# A minibinder against a bacterial helix-turn-helix protein

Target sequence: MGISRFNISDYLDNNEMIAEYLNTVLADGDESAMIAAIGHIAKSIGMTKIAQETGLSRPSLYKALSEGSKPQFNTIIKILRALGGQIQINQITT

Starting binder: NKIKKLYKKFKKKNKKEAEKILIELKEAFQELIDELEELGEPEEVKNTRNLKKAIVKVFRKYIRKLK

Computed backbone of the complex, before any changes:
């Protein structure tokens, strides 16, 4: 099974990769892909650590980051801050 | 895993070798994407394409800094 060992979170091993991955997903404009991307980053850092930093239980964190989830914006902000990031609005360049 | 090996090899190469590894990495990603499409994994295809784009952008920035 040639793809059973591919894990996106393995490639999110530094802040530059994390930021570029999120920026790429946001440029795509798919809300579910953004939630999945945050989930992959959280797995790279450690779900237990993110749960502790956000104050969410581990089951709540997994549910908030699951496919098709629509977590509240404040939940997303808490998770992003626990990842060491923040939302920044940049001018779109053509 | 071919992609993982190429990803880890990139950081210690000169410009010419880094460019070659980037080409190989893009090809390996395309092979993975094709396999995921055949398996009917549309969300994994999307996630993998986004990762490929991010890696390529980061690696191109690094290559521009090499002599």
């Amino acid at each position: 099974m040639g793809i059973s060992r591919f894990n996106i979170s393995d490639y999110l091993d530094n802040n530059e990769m994390i930021a570029e991955y999120l920026n790429t997903v946001l440029a795509d404009g798919d809300e579910s892909a953004m939630i999945a991307a945050i989930g992959h980053i959280a797995k790279s850092i450690g779900m237990t650590k993110i749960a502790q930093e956000t104050g969410l239980s581990r089951p709540s964190l997994y549910k908030a980051l699951s496919e098709g989830s629509k977590p509240q914006f404040n939940t997303i902000i808490k998770i992003l801050r626990a990842l060491g990031g923040q939302i920044q609005i940049n001018q779109i360049t053509t | 895993n071919k992609i993982k090996k190429l990803y880890k090899k990139f950081k210690k190469k000169n410009k010419k070798e880094a460019e070659k590894i980037l080409i190989e990495l893009k090809e390996a990603f395309q092979e993975l994407i094709d396999e995921l499409e055949e398996l009917g994994e549309p969300e994994e295809v999307k996630n993998t394409r986004n990762l490929k784009k991010a890696i390529v952008k980061v690696f191109r920035k690094y290559i521009r800094k090499l002599k």

All structures and binding effects described here were predicted by computation, and none was measured.

## Around target Tyr11 and Glu20

The first mutant, Tyr7Leu in binder helix 1, was predicted to be deleterious relative to its parent, the best design so far. The tyrosine had packed against target Tyr11 and Asp13, hydrogen bonding to the backbone of the former and to the latter. Leucine's side chain cannot form hydrogen bonds, which may explain why the mutant had no reliable docking pose.

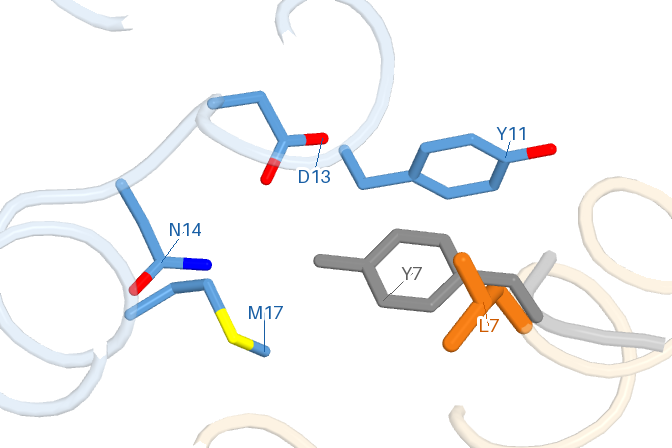
Tyr7Leu beside target Tyr11, Asp13, Asn14 and Met17, with the old side chain gray, the new one orange and target residues blue. In every panel, a dashed line is a polar contact in that particular model; the text follows the consensus of the predictions, so the two can differ.

Leu36Ile, Ile55Pro and Lys61Val together scored far below the parent. Binder Leu36 had rested on target Ile3, Ile55 had packed against target Tyr11 and Met17, and Lys61 had formed a salt bridge with target Glu20. The mutant could not be placed with confidence. Proline lacks the backbone NH that a helix needs, making it a likely culprit in the middle of helix 3, although valine also removed a charge pair.

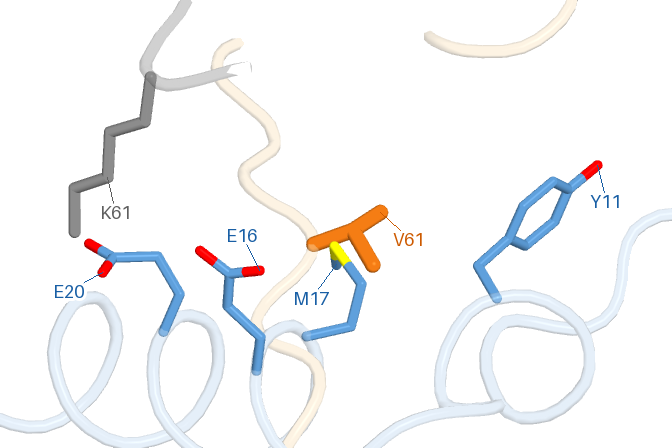
Lys61Val, laid onto the parent's pose, with target Tyr11, Glu16, Met17 and Glu20.

A mutant combining Lys11Arg, Lys46Ile and Ala54Val was predicted to be strongly deleterious, and its pose was uncertain. Binder Lys11 had only grazed target Asn14, but Lys46 had paired with target Asp30, and Ala54 had sat against target Glu20 and Tyr21. Isoleucine cannot keep a salt bridge, and branched valine may have crowded a space suited to alanine. The two effects could not be separated.

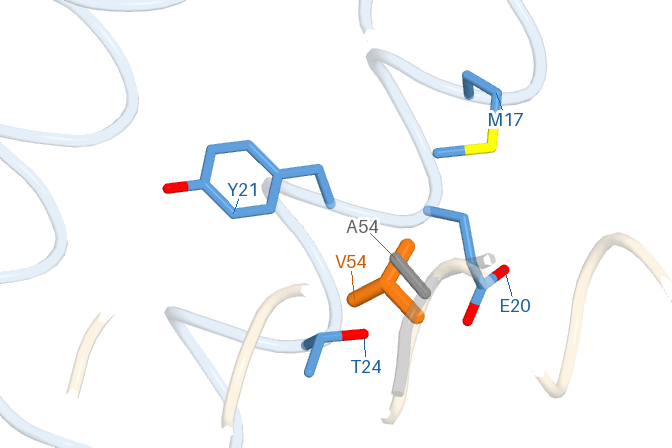
Ala54Val, superimposed on the parent's pose, with target Met17, Glu20, Tyr21 and Thr24.

## The patch at target Asp30 and Glu67, and the start of binder helix 1

Lys46Arg, in helix 3, was predicted to be beneficial. Lysine had engaged target Asp30, whereas arginine formed salt bridges with both Asp30 and Glu67 and packed against target Ser32 and Ala33. Its longer reach and broad guanidinium group probably suited this acidic patch, outweighing the loss of packing between binder Asn47 and target Ile8. This mutant became the parent.

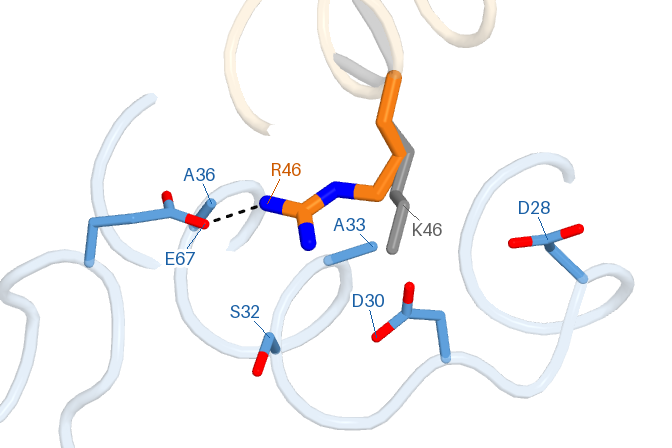
Lys46Arg among target Asp28, Asp30, Ser32, Ala33, Ala36 and Glu67.

On that background, Lys4Leu scored level with the parent and was not kept. Leucine gave up the salt bridge to target Asp10 but packed against Asp10 and Tyr11, and the backbone hydrogen bond to Tyr11 survived. An exposed salt bridge often contributes little because water competes for both charges, so nonpolar contact may have been a fair exchange.

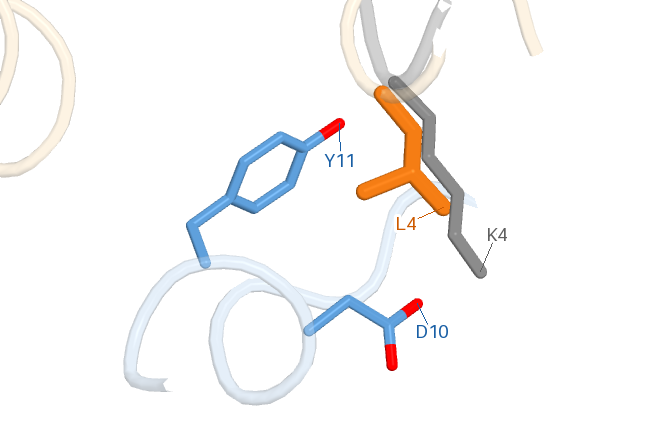
Lys4Leu next to target Asp10 and Tyr11.

Ile3Phe, Leu32Arg and Arg46Tyr gave a mutant that scored far below the parent and had no dependable pose. Binder Ile3 and Leu32 had both packed against target Phe6, with Ile3 also touching Tyr11. The substitutions put extra bulk and a charge into that nonpolar cluster while removing the charge that had paired with target Asp30 and Glu67. Any of these could have contributed.

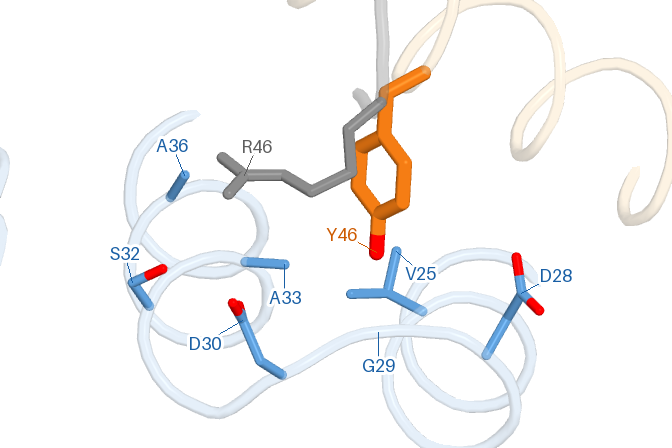
Arg46Tyr with nearby target residues, including Asp30, Ser32 and Ala33.

The combination of Lys4Phe, Phe29Trp and Arg46Lys was also predicted to be strongly deleterious. Phe4 packed much as leucine had, while Lys46 returned to target Asp30 and lost Glu67. Trp29 reached target Tyr11 as well as Phe6, but binder Ile3 and Leu51 both lost contact with Phe6. The reversion presumably gave back arginine's advantage, and the larger indole ring may have pushed its neighbors aside.

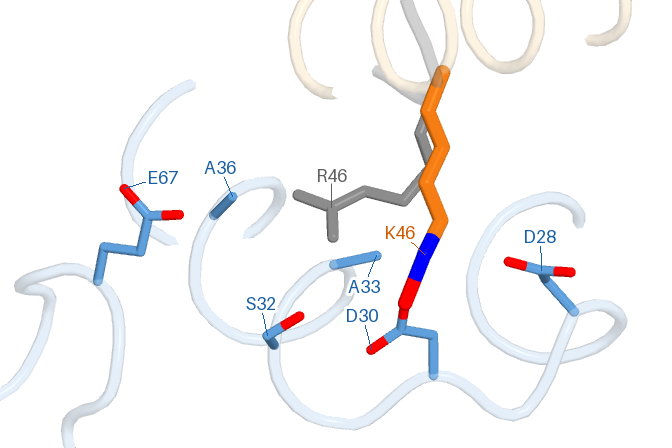
Arg46Lys facing target Asp30, Ser32, Ala33 and Glu67.

Lys4Leu, Lys11Arg and Ala28Leu were together predicted to be neutral, so the parent stayed. Leu4 again traded a salt bridge for packing on target Asp10. Arg11 only brushed target Asn14, and position 28 in helix 2 made no lasting target contact with either side chain. Binder Ile3 lost its packing on target Phe6 at no evident cost.

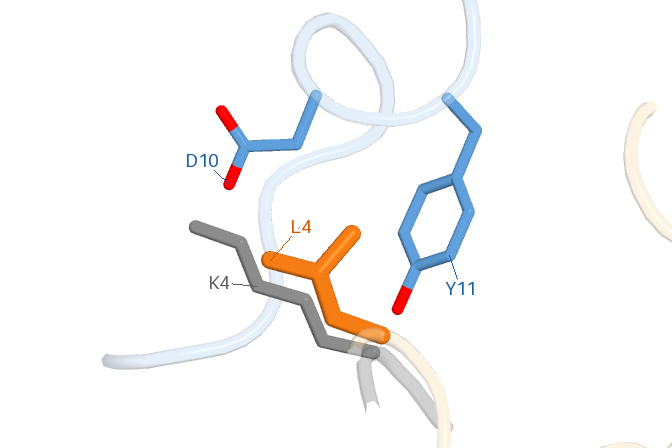
Lys4Leu alongside target Asp10 and Tyr11.

Asn1Ser, Lys4Leu and Asn47Asp scored above the parent, and all three were carried forward. Asn47 had made only glancing contacts, whereas Asp47 packed against target Ile8 and hydrogen bonded to target His40. A carboxylate is a good partner for histidine, and this may have offset its closeness to target Glu67. Meanwhile, Ser1 lost asparagine's hydrogen bonds to target Arg5 and Tyr11, and binder Arg46 lost its salt bridge to Asp30. Since Lys4Leu alone had been neutral, Asp47 was the most plausible source of the gain, though it was not tested separately.

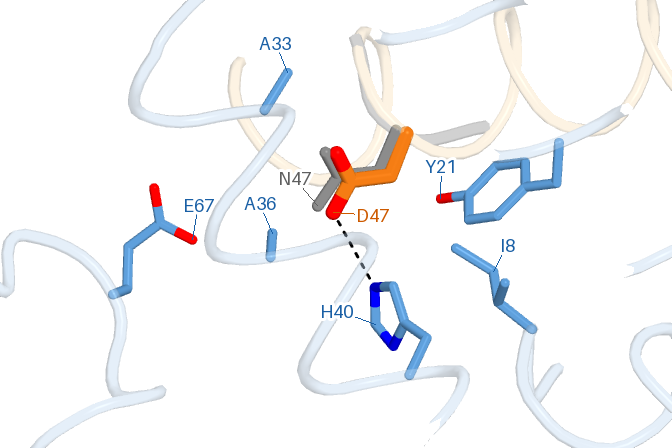
Asn47Asp among target Ile8, Tyr21, Ala33, Ala36, His40 and Glu67.

## Target Phe6, Ile8 and Tyr21

Leu36Asn, Thr48Leu and Lys61Asn made no appreciable predicted difference and were not retained. Asn36 still touched target Ile3, and Leu48 packed against target Phe6 as threonine had. Asn61 lost the salt bridge to target Glu20. Either that charge pair contributed little, or the more hydrophobic residue at position 48 made up for it.

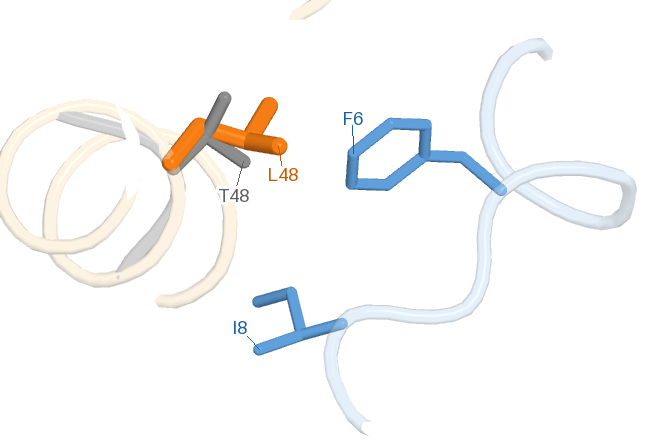
Thr48Leu beside target Phe6 and Ile8.

With Leu32Phe, Glu35Lys and Arg46Tyr, the design fell far below the parent. Phe32 reached target Ile3 as well as Phe6, while Lys35 largely withdrew from Ile3. Tyr46 kept the packing on target Ala33 but could not form the salt bridge to Glu67, and binder Asp47 lost its hydrogen bond to target His40. Disruption of these neighboring polar contacts was a reasonable explanation, although the helix 2 substitutions may have shared the blame.

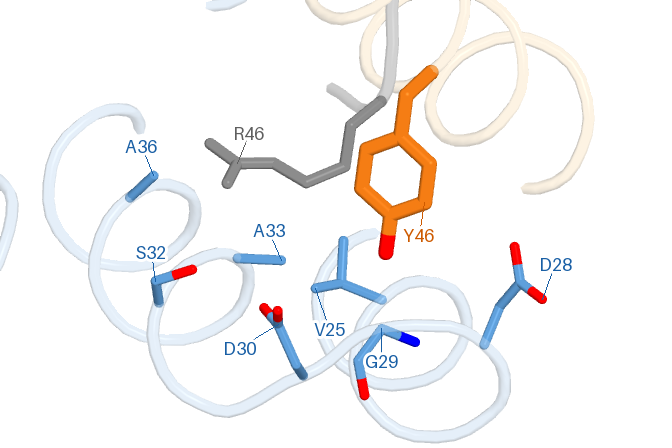
Arg46Tyr near target Val25, Asp30, Ser32, Ala33 and Ala36.

Ser1Ile, Thr48Tyr and Leu51Trp were predicted to be highly deleterious, leaving no trustworthy pose. Binder Ser1 had scarcely met target Tyr11. Thr48, however, had lain against target Phe6, and Leu51 had been enclosed by target Phe6, Ile8, Tyr11 and Tyr21. Large rings one helical turn apart probably overfilled this part of the interface.

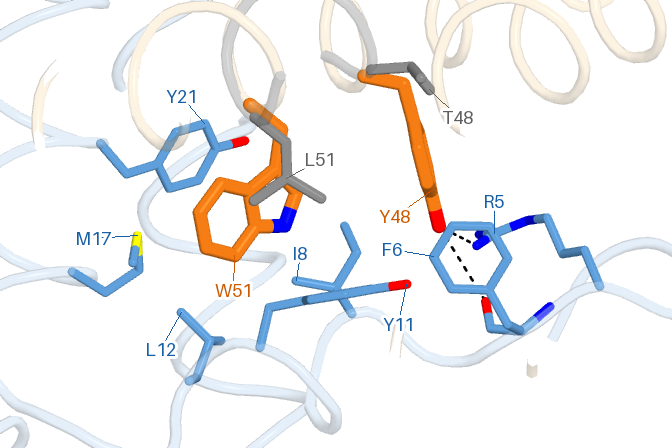
Leu51Trp and Thr48Tyr with target residues including Phe6, Ile8, Tyr11 and Tyr21.

Leu4Arg, Glu43Asn and Leu51Ile scored about the same as the parent, which was retained. Arg4 added a hydrogen bond to the backbone of target Asp10, and Asn43 kept its packing on target Glu67 without the like charge. Ile51 exchanged target Phe6 for Leu12 while keeping Ile8, Tyr11 and Tyr21. The pocket apparently accepted a different shape when size and hydrophobicity were preserved.

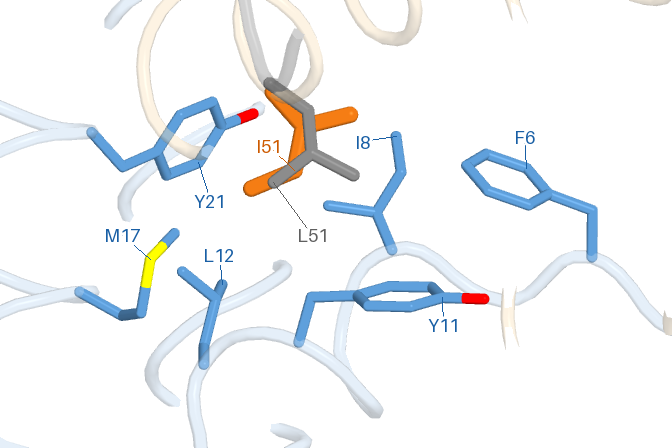
Leu51Ile surrounded by target Phe6, Ile8, Tyr11, Leu12, Met17 and Tyr21.

The predicted effect of Phe29Leu, Leu32Met and Asn50Asp was neutral, and they were set aside. Leu29 and Met32 both maintained nonpolar contact with target Phe6. Asp50 kept asparagine's packing on target Tyr21, Thr24 and Val25 but brought a negative charge near target Asp28. Binder Arg46 swapped its Glu67 salt bridge for a hydrogen bond to target Ser32, so that particular bridge did not appear indispensable.

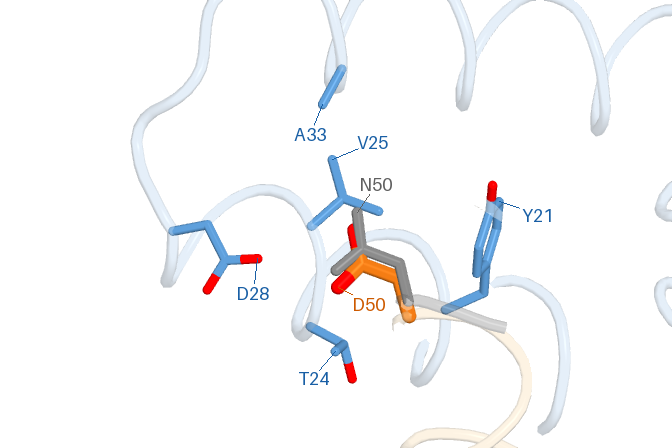
Asn50Asp against target Tyr21, Thr24, Val25, Asp28 and Ala33.

## Along binder helices 2 and 3

Glu27Ile was predicted to be neutral and was not adopted. Neither side chain at this helix 2 position made a steady contact with the target, so the added hydrophobic surface had no target residue to pack against.

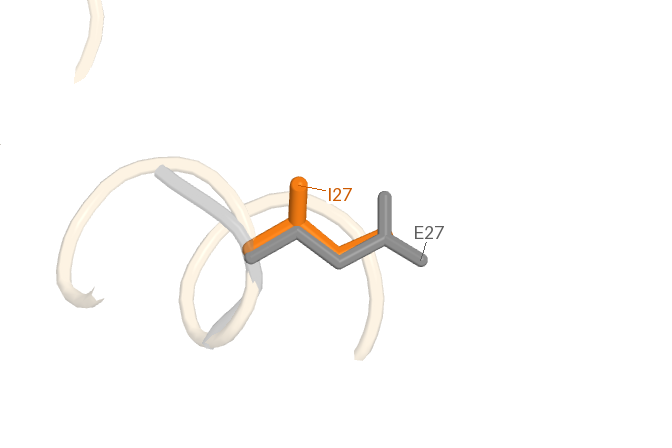
Glu27Ile, with no target residue close enough to be drawn.

Leu32Ile, Glu35Leu and Lys57His likewise scored alongside the parent and went no further. Ile32 stayed on target Phe6, Leu35 stayed on target Ile3, and His57 packed against target Glu20 without lysine's salt bridge. Binder Phe29 gained contact with target Tyr11, while binder Ile3 and Leu51 left Phe6. The nonpolar cluster seemed able to rearrange with little net effect.

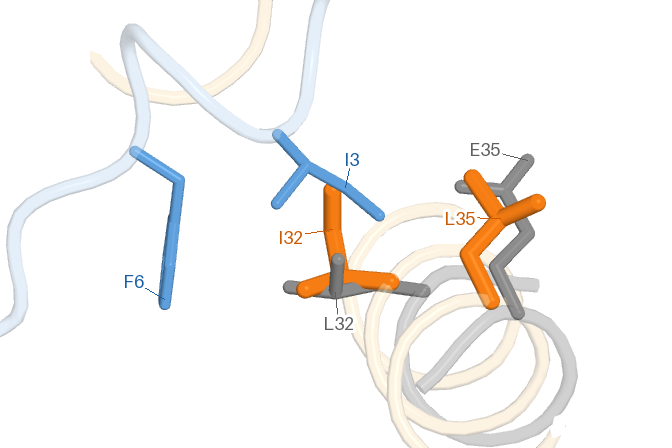
Leu32Ile and Glu35Leu next to target Ile3 and Phe6.

For Lys65Arg, near the end of helix 3, the prediction was again neutral, and the parent stood. The charge was conserved, and neither residue engaged the target consistently. Arginine's extra bonding capacity presumably counted for little without a partner in reach.

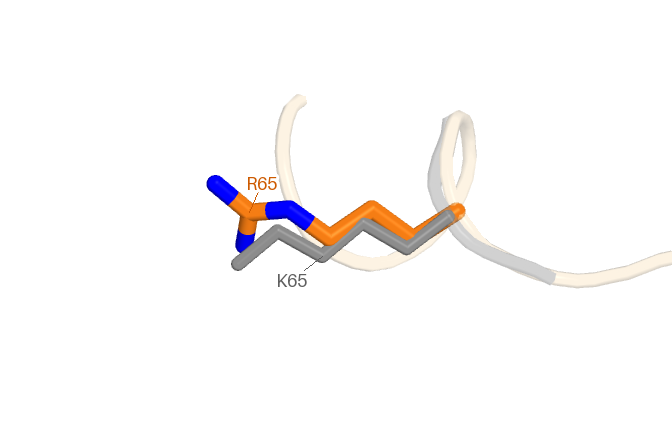
Lys65Arg, with no target residue near enough to show.

Arg46Tyr, Leu51Lys and Ile55Phe scored far below the parent, and no convincing pose emerged. Binder Arg46 had paired with target Glu67, Leu51 had filled the hydrophobic pocket, and Ile55 had packed on target Tyr11 and Met17. Burying a lysine without a counter-charge is usually costly, and phenylalanine may have been too large. Every mutant containing Tyr46 had now fared very poorly, though always in the company of other substitutions.

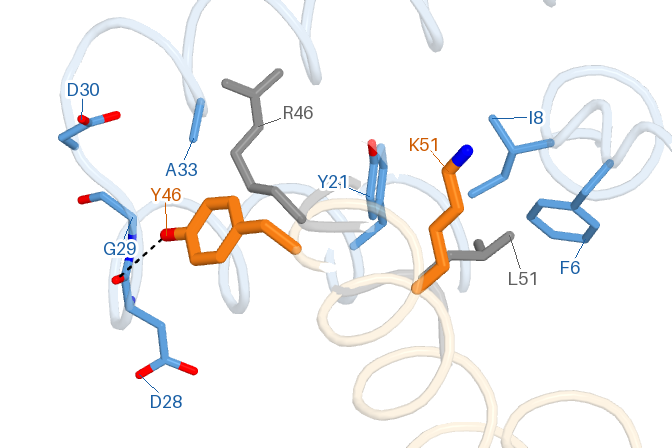
Leu51Lys and Arg46Tyr with target residues including Phe6, Ile8, Tyr21, Asp30 and Ala33.

Ile3Met, Glu44Leu and Lys61Arg were predicted to be beneficial and were kept. Lys61 had paired with target Glu20 alone, whereas Arg61 bridged both Glu16 and Glu20. Met3 kept target Phe6 but released Tyr11, which binder Phe29 now contacted. Leu44 lightly touched target Phe6 and Ile8, where glutamate had made no steady contact, and binder Asp47 gained packing on target His40. Both the wider charge pairing and the repacking may have helped, and no mutant distinguished between them.

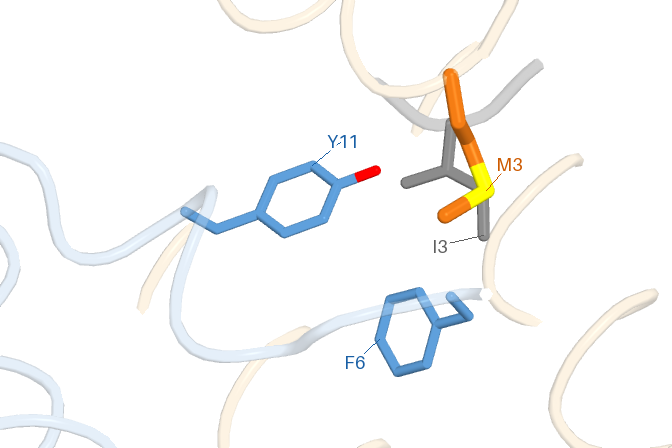
Ile3Met beside target Phe6 and Tyr11.

## The interface as a whole

That last mutant was the best design overall. It carried Asn1Ser, Ile3Met, Lys4Leu, Glu44Leu, Lys46Arg, Asn47Asp and Lys61Arg, scored far above the starting binder and had a confidently predicted interface.

Final binder: SKMLKLYKKFKKKNKKEAEKILIELKEAFQELIDELEELGEPELVRDTRNLKKAIVKVFRRYIRKLK

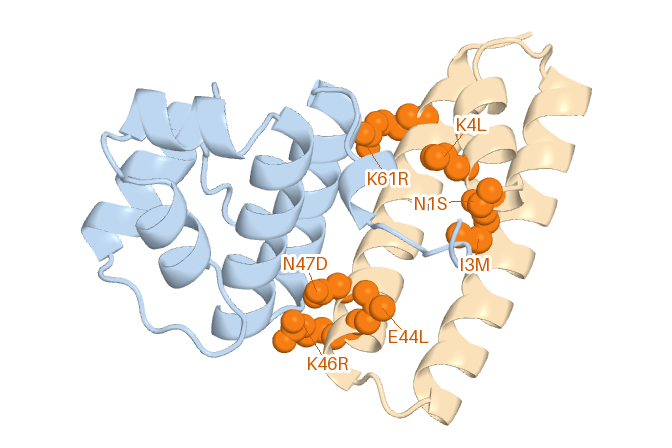
The final complex, with the target pale blue, the binder pale orange and side chains that differ from the start as orange spheres.

The predictions favored a hydrophobic center of moderately sized side chains. Binder Met3, Phe29, Leu32 and Thr48 covered target Phe6, while Leu51, Ala54, Ile55 and Val58 lined the surface formed by target Ile8, Tyr11, Met17 and Tyr21. Conservative exchanges at positions 29, 32 and 51 were tolerated, as was leucine at 48.

Around that center, the predictions favored polar groups with well-placed partners. The clearest cases, each tested alone, were tyrosine over leucine at binder position 7, by target Tyr11 and Asp13, and arginine over lysine at 46, by target Asp30 and Glu67. Asp47 opposite target His40 and Arg61 opposite target Glu16 and Glu20 were supported only in combination. Salt bridges from positions 4 and 57 appeared dispensable, and substitutions at 27 and 65, away from the target, offered nothing.

The features to avoid, inferred from mutants with several substitutions, were proline within helix 3, positive charge at 32 or 51, larger side chains crowding the center, and a bulky uncharged residue at 46.